The starting design is a 117-residue nanobody, and it has no reliably modelled position on its target, a response regulator transcription factor from Frankiaceae. All structures and binding outcomes here are computed predictions, not measurements.

Target sequence: MLRGLLAEETKTVGRLTLTPRELEVLAQVSLGLSNVETARRLTVSPETVKAYLRSIMRKLGVRNRTAAVHAARQMGMLP

Starting nanobody: QVQLVESGGGLVQSGDSLRLSCTASGRSIRAFVLGWYRQAPGKRRELVADITVGGRTNYADSVKGRFTISRDNTKDTVYLQMNSLKPEDTAVYYCNAVYILTGRQYWGKGTQVTVSS

Computed backbone of the complex, before any changes:
């Protein structure tokens, strides 16, 4: 019983939580940085930033970049 | 430390509605994925519904169309509106919160829902 519950919790955790890299990307985007500026700061390509943003939006359950920034503010990431 | 307290359970008849509430204390729920699970006697605990930080919902097939999950971040509360209840819905219902930034989970103690025919 408890073990089955833990297995379900693990699946939820992996599916819906942000990775450290996703958190870094979300933080930069929430400050207003473009994909190019974010890529430069994180030493990745703009295409990689775009892929991270897609994953972030899916995990947060939001439809666009503006909604992702709003969610970040609601979570207390920004003033 | 997050504490979750469920309320709204009870004994009802088939076809009735109930609304469960789960209120969090200790931290704002804004950064949590929230969910309802249920466990009937002799069965595994199963996911009933969850709702993401951004408000996207997911439902078990057995409750889709009858149950609605919602959240009110200003009240630190998640709700489960249960319509058209069936005897098969009889279970203890548990509130769950998962912190999106670390995956840490918190559980309520549960509230009993009993649906008689």
């Amino acid at each position: 019983m408890l073990r089955g519950l833990l297995a379900e919790e693990t699946k939820t955790v992996g599916r819906l939580t942000l990775t450290p890299r996703e958190l870094e990307v979300l933080a930069q985007v929430s400050l207003g940085l473009s994909n190019v500026e974010t890529a430069r700061r994180l030493t990745v390509s703009p295409e990689t930033v775009k892929a991270y943003l897609r994953s972030i939006m899916r995990k947060l359950g939001v439809r666009n970049r503006t909604a992702a920034v709003h969610a970040a503010r609601q979570m207390g990431m920004l003033p | 430390q997050v504490q979750l307290v469920e309320s709204g359970g009870g004994l009802v008849q088939s076809g009735d509605s109930l609304r469960l509430s789960c209120t969090a204390s200790g931290r704002s729920i804004r950064a949590f994925v929230l969910g309802w699970y249920r466990q009937a006697p002799g069965k595994r605990r199963e996911l009933v519904a969850d709702i993401t930080v951004g408000g996207r919902t997911n439902y078990a097939d057995s409750v889709k169309g009858r149950f609605t999950i919602s959240r009110d971040n200003t009240k630190d509360t998640v709700y489960l509106q249960m319509n058209s209840l069936k005897p098969e819905d009889t279970a203890v219902y548990y509130c769950n919160a998962v912190y999106i930034l670390t995956g840490r989970q918190y559980w309520g103690k549960g509230t009993q829902v009993t649906v008689s025919s």

Residues are numbered sequentially along each chain, not by an antibody scheme. Each step makes a substitution in the nanobody and is compared with the parent sequence, the best design up to that point.

Would the binder bind better or worse after V53I, at a CDR2 valine with no defined target contacts?

Result: Neither; predicted binding is similar. The extra methylene leaves the pose uncertain, and V53 stays.

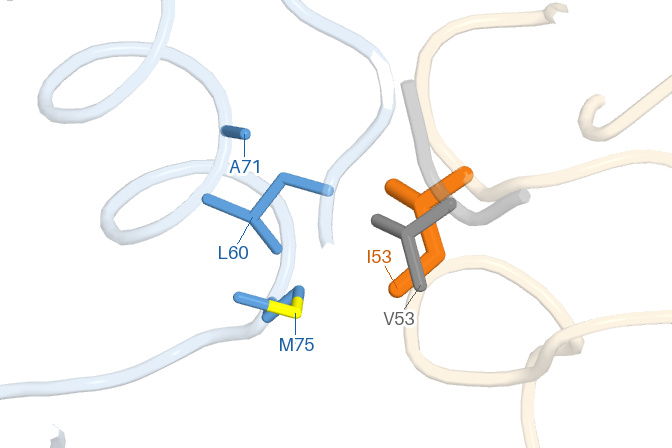
V53I near target L60, A71 and M75, with the old side chain gray, the new one orange and target residues blue. Throughout, dashed lines are the polar contacts of just the one model drawn; a bond that most other predictions lack is treated as absent in the text.

Is binding gained or reduced with G103D, at a CDR3 glycine that also has no established partner?

Result: Reduced, by prediction, so G103 stays. Aspartate adds charge and limits backbone freedom, but with no dependable pose the cause is unclear.

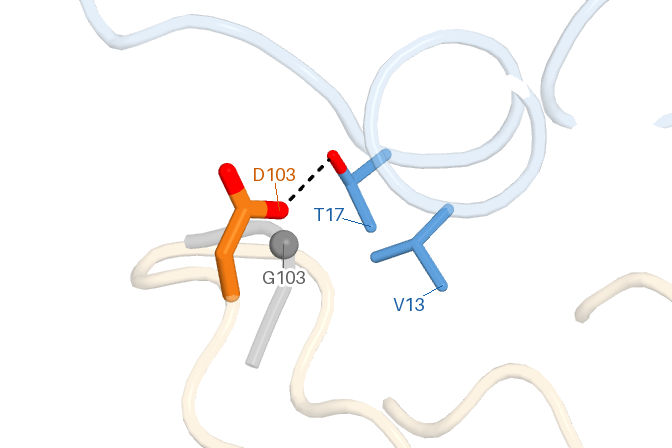
G103D with target V13 and T17.

Is R30P worth making in CDR1, where the arginine has no known contact so far?

Result: Not for binding; little change is expected. The nanobody still finds no settled position, and R30 remains.

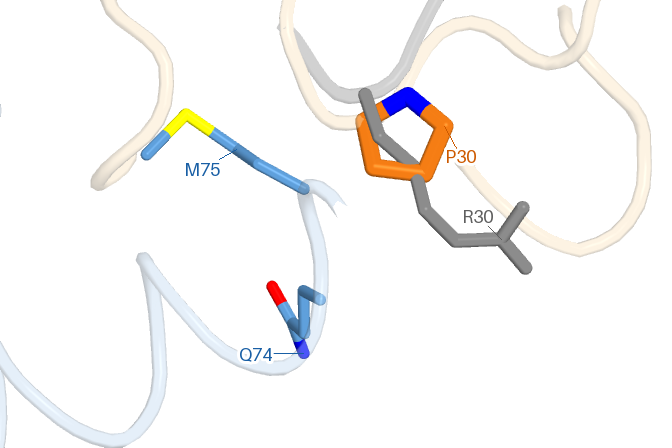
R30P with target Q74 and M75.

Does V98N, at a CDR3 valine with no assigned contacts, do anything to binding?

Result: Yes, it strengthens predicted binding and enters the parent sequence. A credible pose appears, with N98 just grazing target L16 and T17. Such light contact hardly explains the gain; the polar side chain may favor a loop shape that docks more readily.

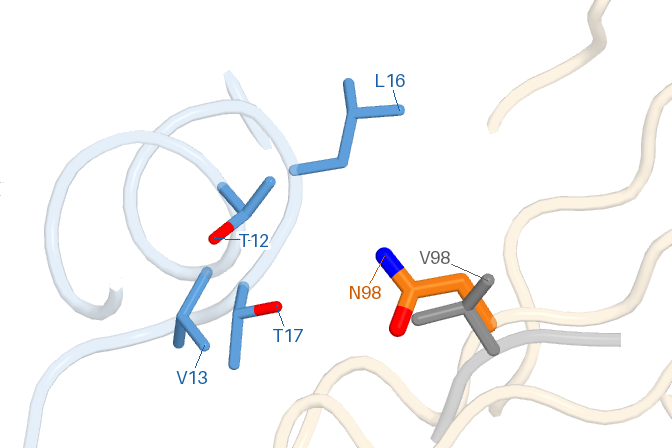
V98N with target T12, V13, L16 and T17.

Binder A31, in CDR1, rests against target M75. Would binding be better or worse after A31F?

Result: Better, in the model, and F31 is carried forward. The ring reaches target A71 and Q74 as well as M75, and the nanobody shifts. Binder Y37 meets target E9, and binder T52 meets L16. In exchange, binder T52 and G54 lose hydrogen bonds to target L60, and binder R56 approaches the like-charged R58. The added packing plausibly outweighs these costs, though the shift makes the ring's own share uncertain.

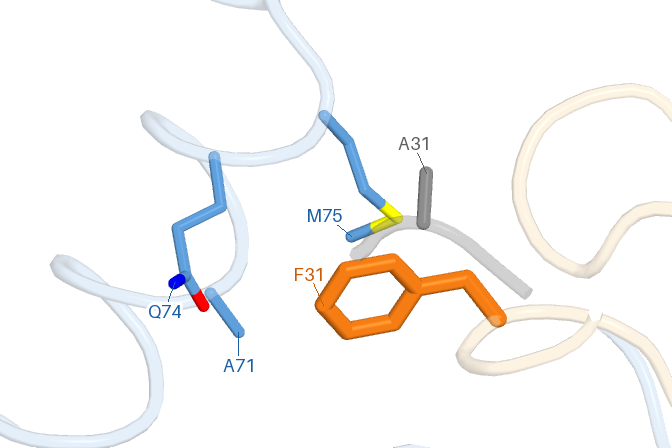
A31F with target A71, Q74 and M75.

Binder R30 now brushes target Q74. Is binding gained or reduced with R30Y?

Result: Sharply reduced, the prediction says, and the pose becomes unreliable. R30 stays. A rigid ring may not fit where flexible arginine does. Proline made little difference here earlier, but there was then no defined interface to disturb.

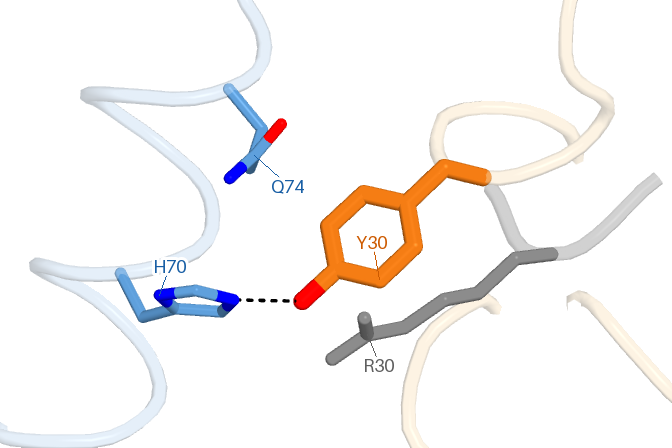
R30Y with target H70 and Q74.

Binder F31 lies against target A71, Q74 and M75. Is F31V worth a try?

Result: Probably not; predicted binding falls steeply, and F31 is retained. The model can no longer place the nanobody with confidence. Size alone is a poor explanation, since alanine allowed docking. Valine's branching next to the backbone may be the trouble.

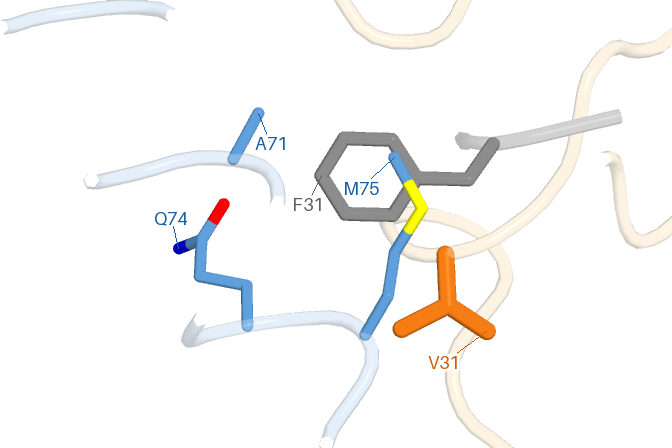
F31V with target A71, Q74 and M75.

In CDR3, I100 nestles among target T17, K59, L60 and M75 and makes a backbone hydrogen bond with L18. Does I100P do anything to binding?

Result: Yes, it weakens predicted binding, so I100 stays. Proline keeps the L18 bond, but of those packing partners only L60 remains. The pose shifts, adding hydrogen bonds from binder G54, N98 and Y99 while costing packing at F31, Y37 and V53. The new bonds apparently cannot replace a well-seated hydrophobic side chain.

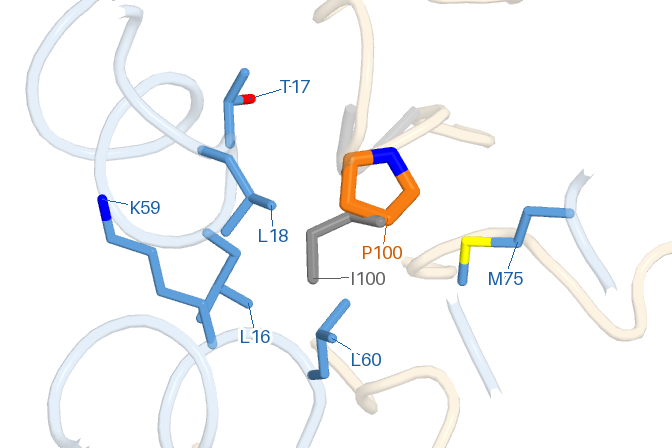
I100P with target L16, T17, L18, K59, L60 and M75.

Binder V33, in CDR1, leans on target L16. Would binding be better or worse after V33I?

Result: Neither; it is predicted to be similar, and V33 remains. Isoleucine also reaches target T17, but binder I100 loses touch with L60, so the changes may cancel.

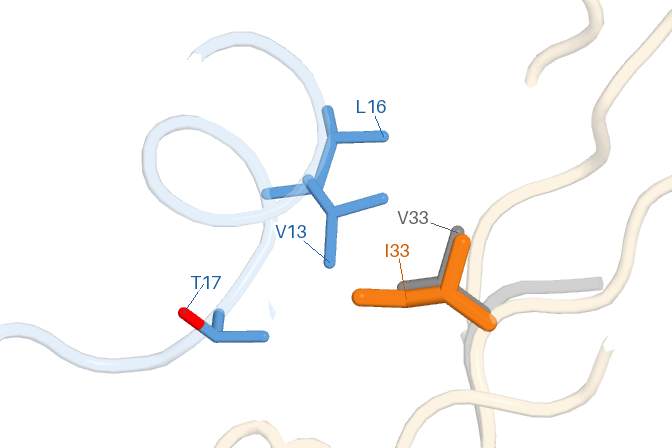
V33I with target V13, L16 and T17.

Is binding gained or reduced with R30W, again replacing the arginine that skims target Q74?

Result: Greatly reduced, as modelled, with no trustworthy pose left. R30 is kept. Tryptophan fares as tyrosine did, which suggests that this position accommodates bulky aromatics poorly.

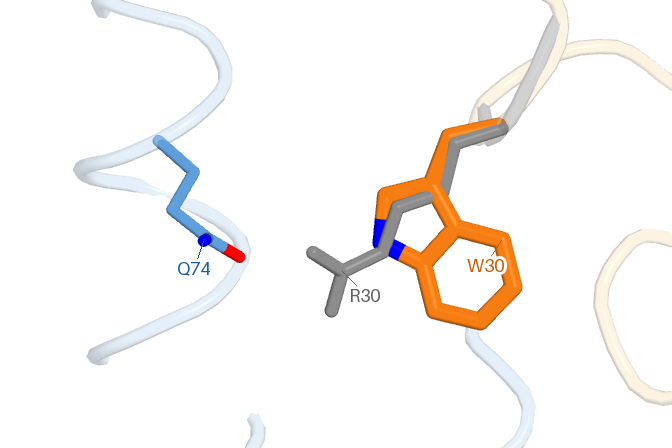
R30W overlaid on the parent's pose, with target Q74.

In CDR2, D50 makes only glancing contact with target L16. Is D50Y worth it?

Result: Probably, yes. A gain in binding is predicted, and Y50 joins the parent sequence. The ring settles against target V13 and L16, a nonpolar patch that likely suits it better than a carboxylate, which is costly to pull out of water. As the pose shifts, binder V33 and L47 also reach V13, and binder Y37 reaches T10. Binder F31, T52 and V53 lose their packing against target A71, L16 and L60, respectively.

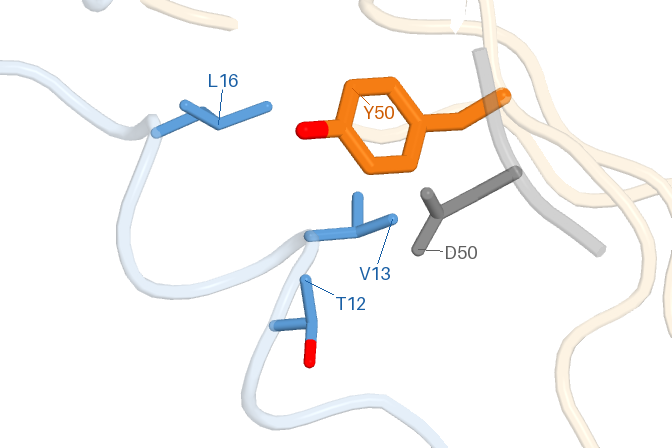
D50Y with target T12, V13 and L16.

Binder F31 now touches target Q74 and M75. Does F31G do anything to binding?

Result: Yes, it strengthens predicted binding, and G31 is adopted. Glycine scarcely reaches M75, but other residues close in: binder R30 packs against target Q74, and binder V53 and I100 against L60, although binder L47 leaves V13. The ring that helped earlier may have become an obstacle once Y50 moved the pose. Glycine could give the loop a freedom that branched valine, tried in the earlier pose, did not.

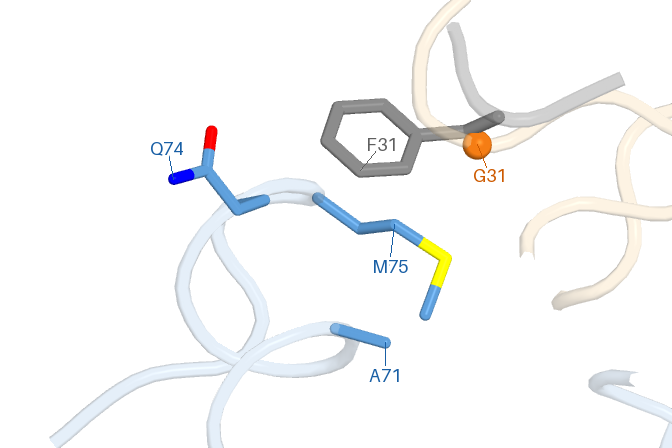
F31G with target A71, Q74 and M75.

In CDR2, R56 hydrogen bonds to the backbone of target R58. Would binding be better or worse after R56D?

Result: Neither; the prediction is about level, so R56 stays. Aspartate gives up that bond, touches target G61 and forms a salt bridge with R63. This looks like an even trade of polar interactions.

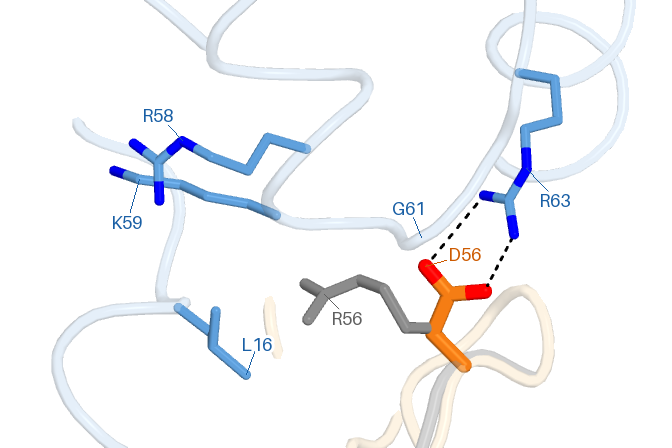
R56D with target L16, R58, K59, G61 and R63.

Binder G54, in CDR2, has by now regained its backbone hydrogen bond with target L60. Is binding gained or reduced with G54S?

Result: Heavily reduced, by prediction, and G54 remains. Serine keeps that bond, adds others to the backbone of target L60 and G61, and packs against G61, as does binder R56. However, binder R30 loses its packing on Q74, and V53 on L60. These contacts do not fully explain so large a drop; the turn may need glycine's small size or backbone flexibility.

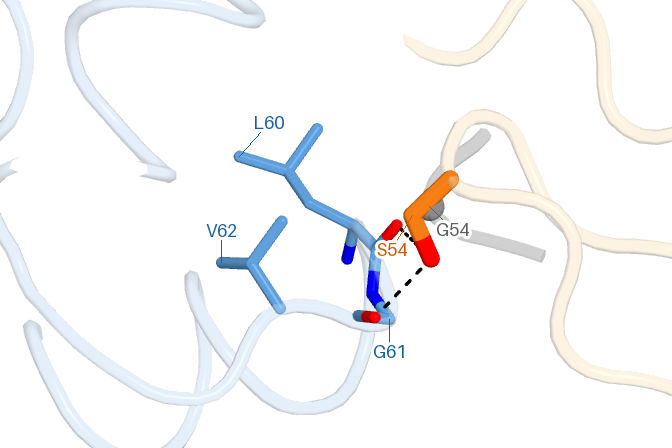
G54S with target L60, G61 and V62.

Is G54R worthwhile, at the same glycine bonded to target L60?

Result: Probably not; predicted binding drops steeply, and the docking becomes uncertain. G54 is kept. With both a small and a large side chain faring badly, the likeliest reading is that this turn has little room for either.

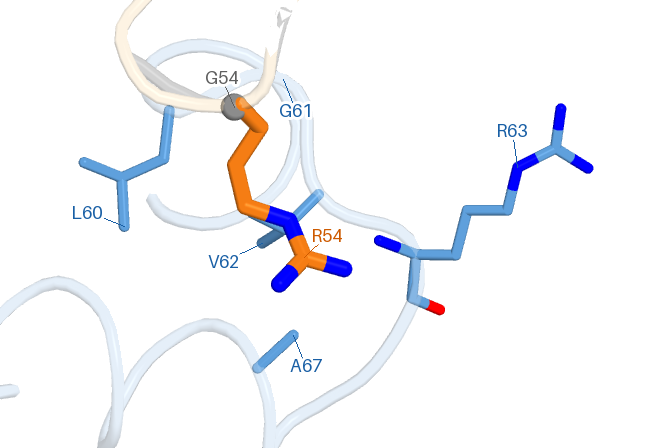
G54R overlaid on the parent's pose, with target L60, G61, V62, R63 and A67.

Next door, binder V53 sits against target L60. Does V53R do anything to binding?

Result: Yes, it weakens predicted binding, so V53 stays. Arginine packs against target L60 and M75 and hydrogen bonds to the L60 backbone. Farther off, binder R45 forms a salt bridge with target E9, and binder L47 meets T12 and V13. But binder T52 and G54 lose their bonds to L60, and R30 its packing on Q74. The long, charged side chain seems to unseat CDR2, whereas the conservative isoleucine was neutral before any pose had formed.

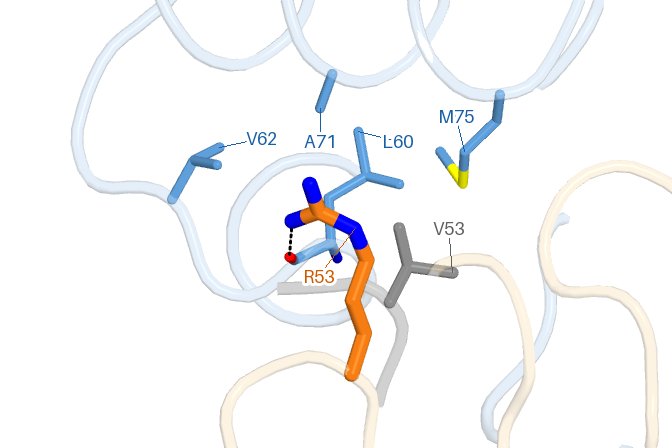
V53R with target L60, V62, A71 and M75.

The best design overall carries A31G/D50Y/V98N. It has a confidently modelled interface and is predicted to bind far better than the start.

Final nanobody: QVQLVESGGGLVQSGDSLRLSCTASGRSIRGFVLGWYRQAPGKRRELVAYITVGGRTNYADSVKGRFTISRDNTKDTVYLQMNSLKPEDTAVYYCNANYILTGRQYWGKGTQVTVSS

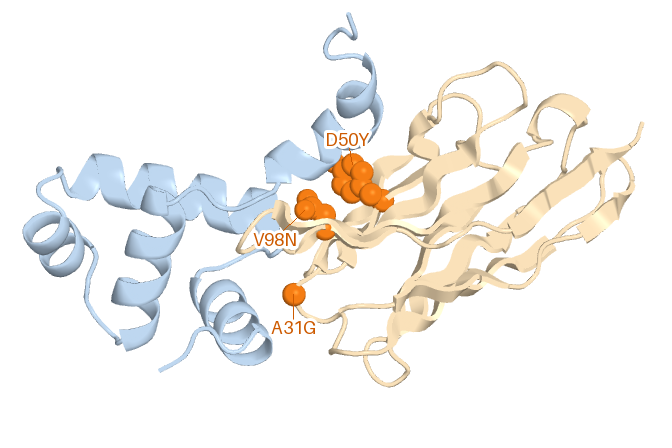
The final complex, with the target pale blue, the binder pale orange and side chains that differ from the start shown as orange spheres.

Against this target, the predictions favor nonpolar packing held in register by hydrogen bonds to the target's backbone. Target V13 and L16 suit an aromatic at binder position 50 beside valine or isoleucine at 33, with N98 now bonding to the V13 backbone. Binder I100 is central, packing against target L16, T17, K59, L60 and M75 while bonding to L18, and binder L101 covers target L23, M75 and M77. Binder Y37, R44, Q105 and W107 extend the contact over target L5, E9 and T10.

Around target L60, the models prefer a compact CDR2 turn: T52 and G54 to hydrogen bond with its backbone, and a small hydrophobe at 53 to pack against it. In CDR1, they favor arginine at 30, bonded to target Q74, and glycine at 31 once Y50 is present. Position 56 accepts either charge.

The predictions argue against aromatics at 30, arginine at 53, side chains at 54, proline at 100 and, in the earlier backgrounds tested, valine at 31 and aspartate at 103. They also give little reason to add a hydrogen bond or salt bridge if it loosens the fit around target L60.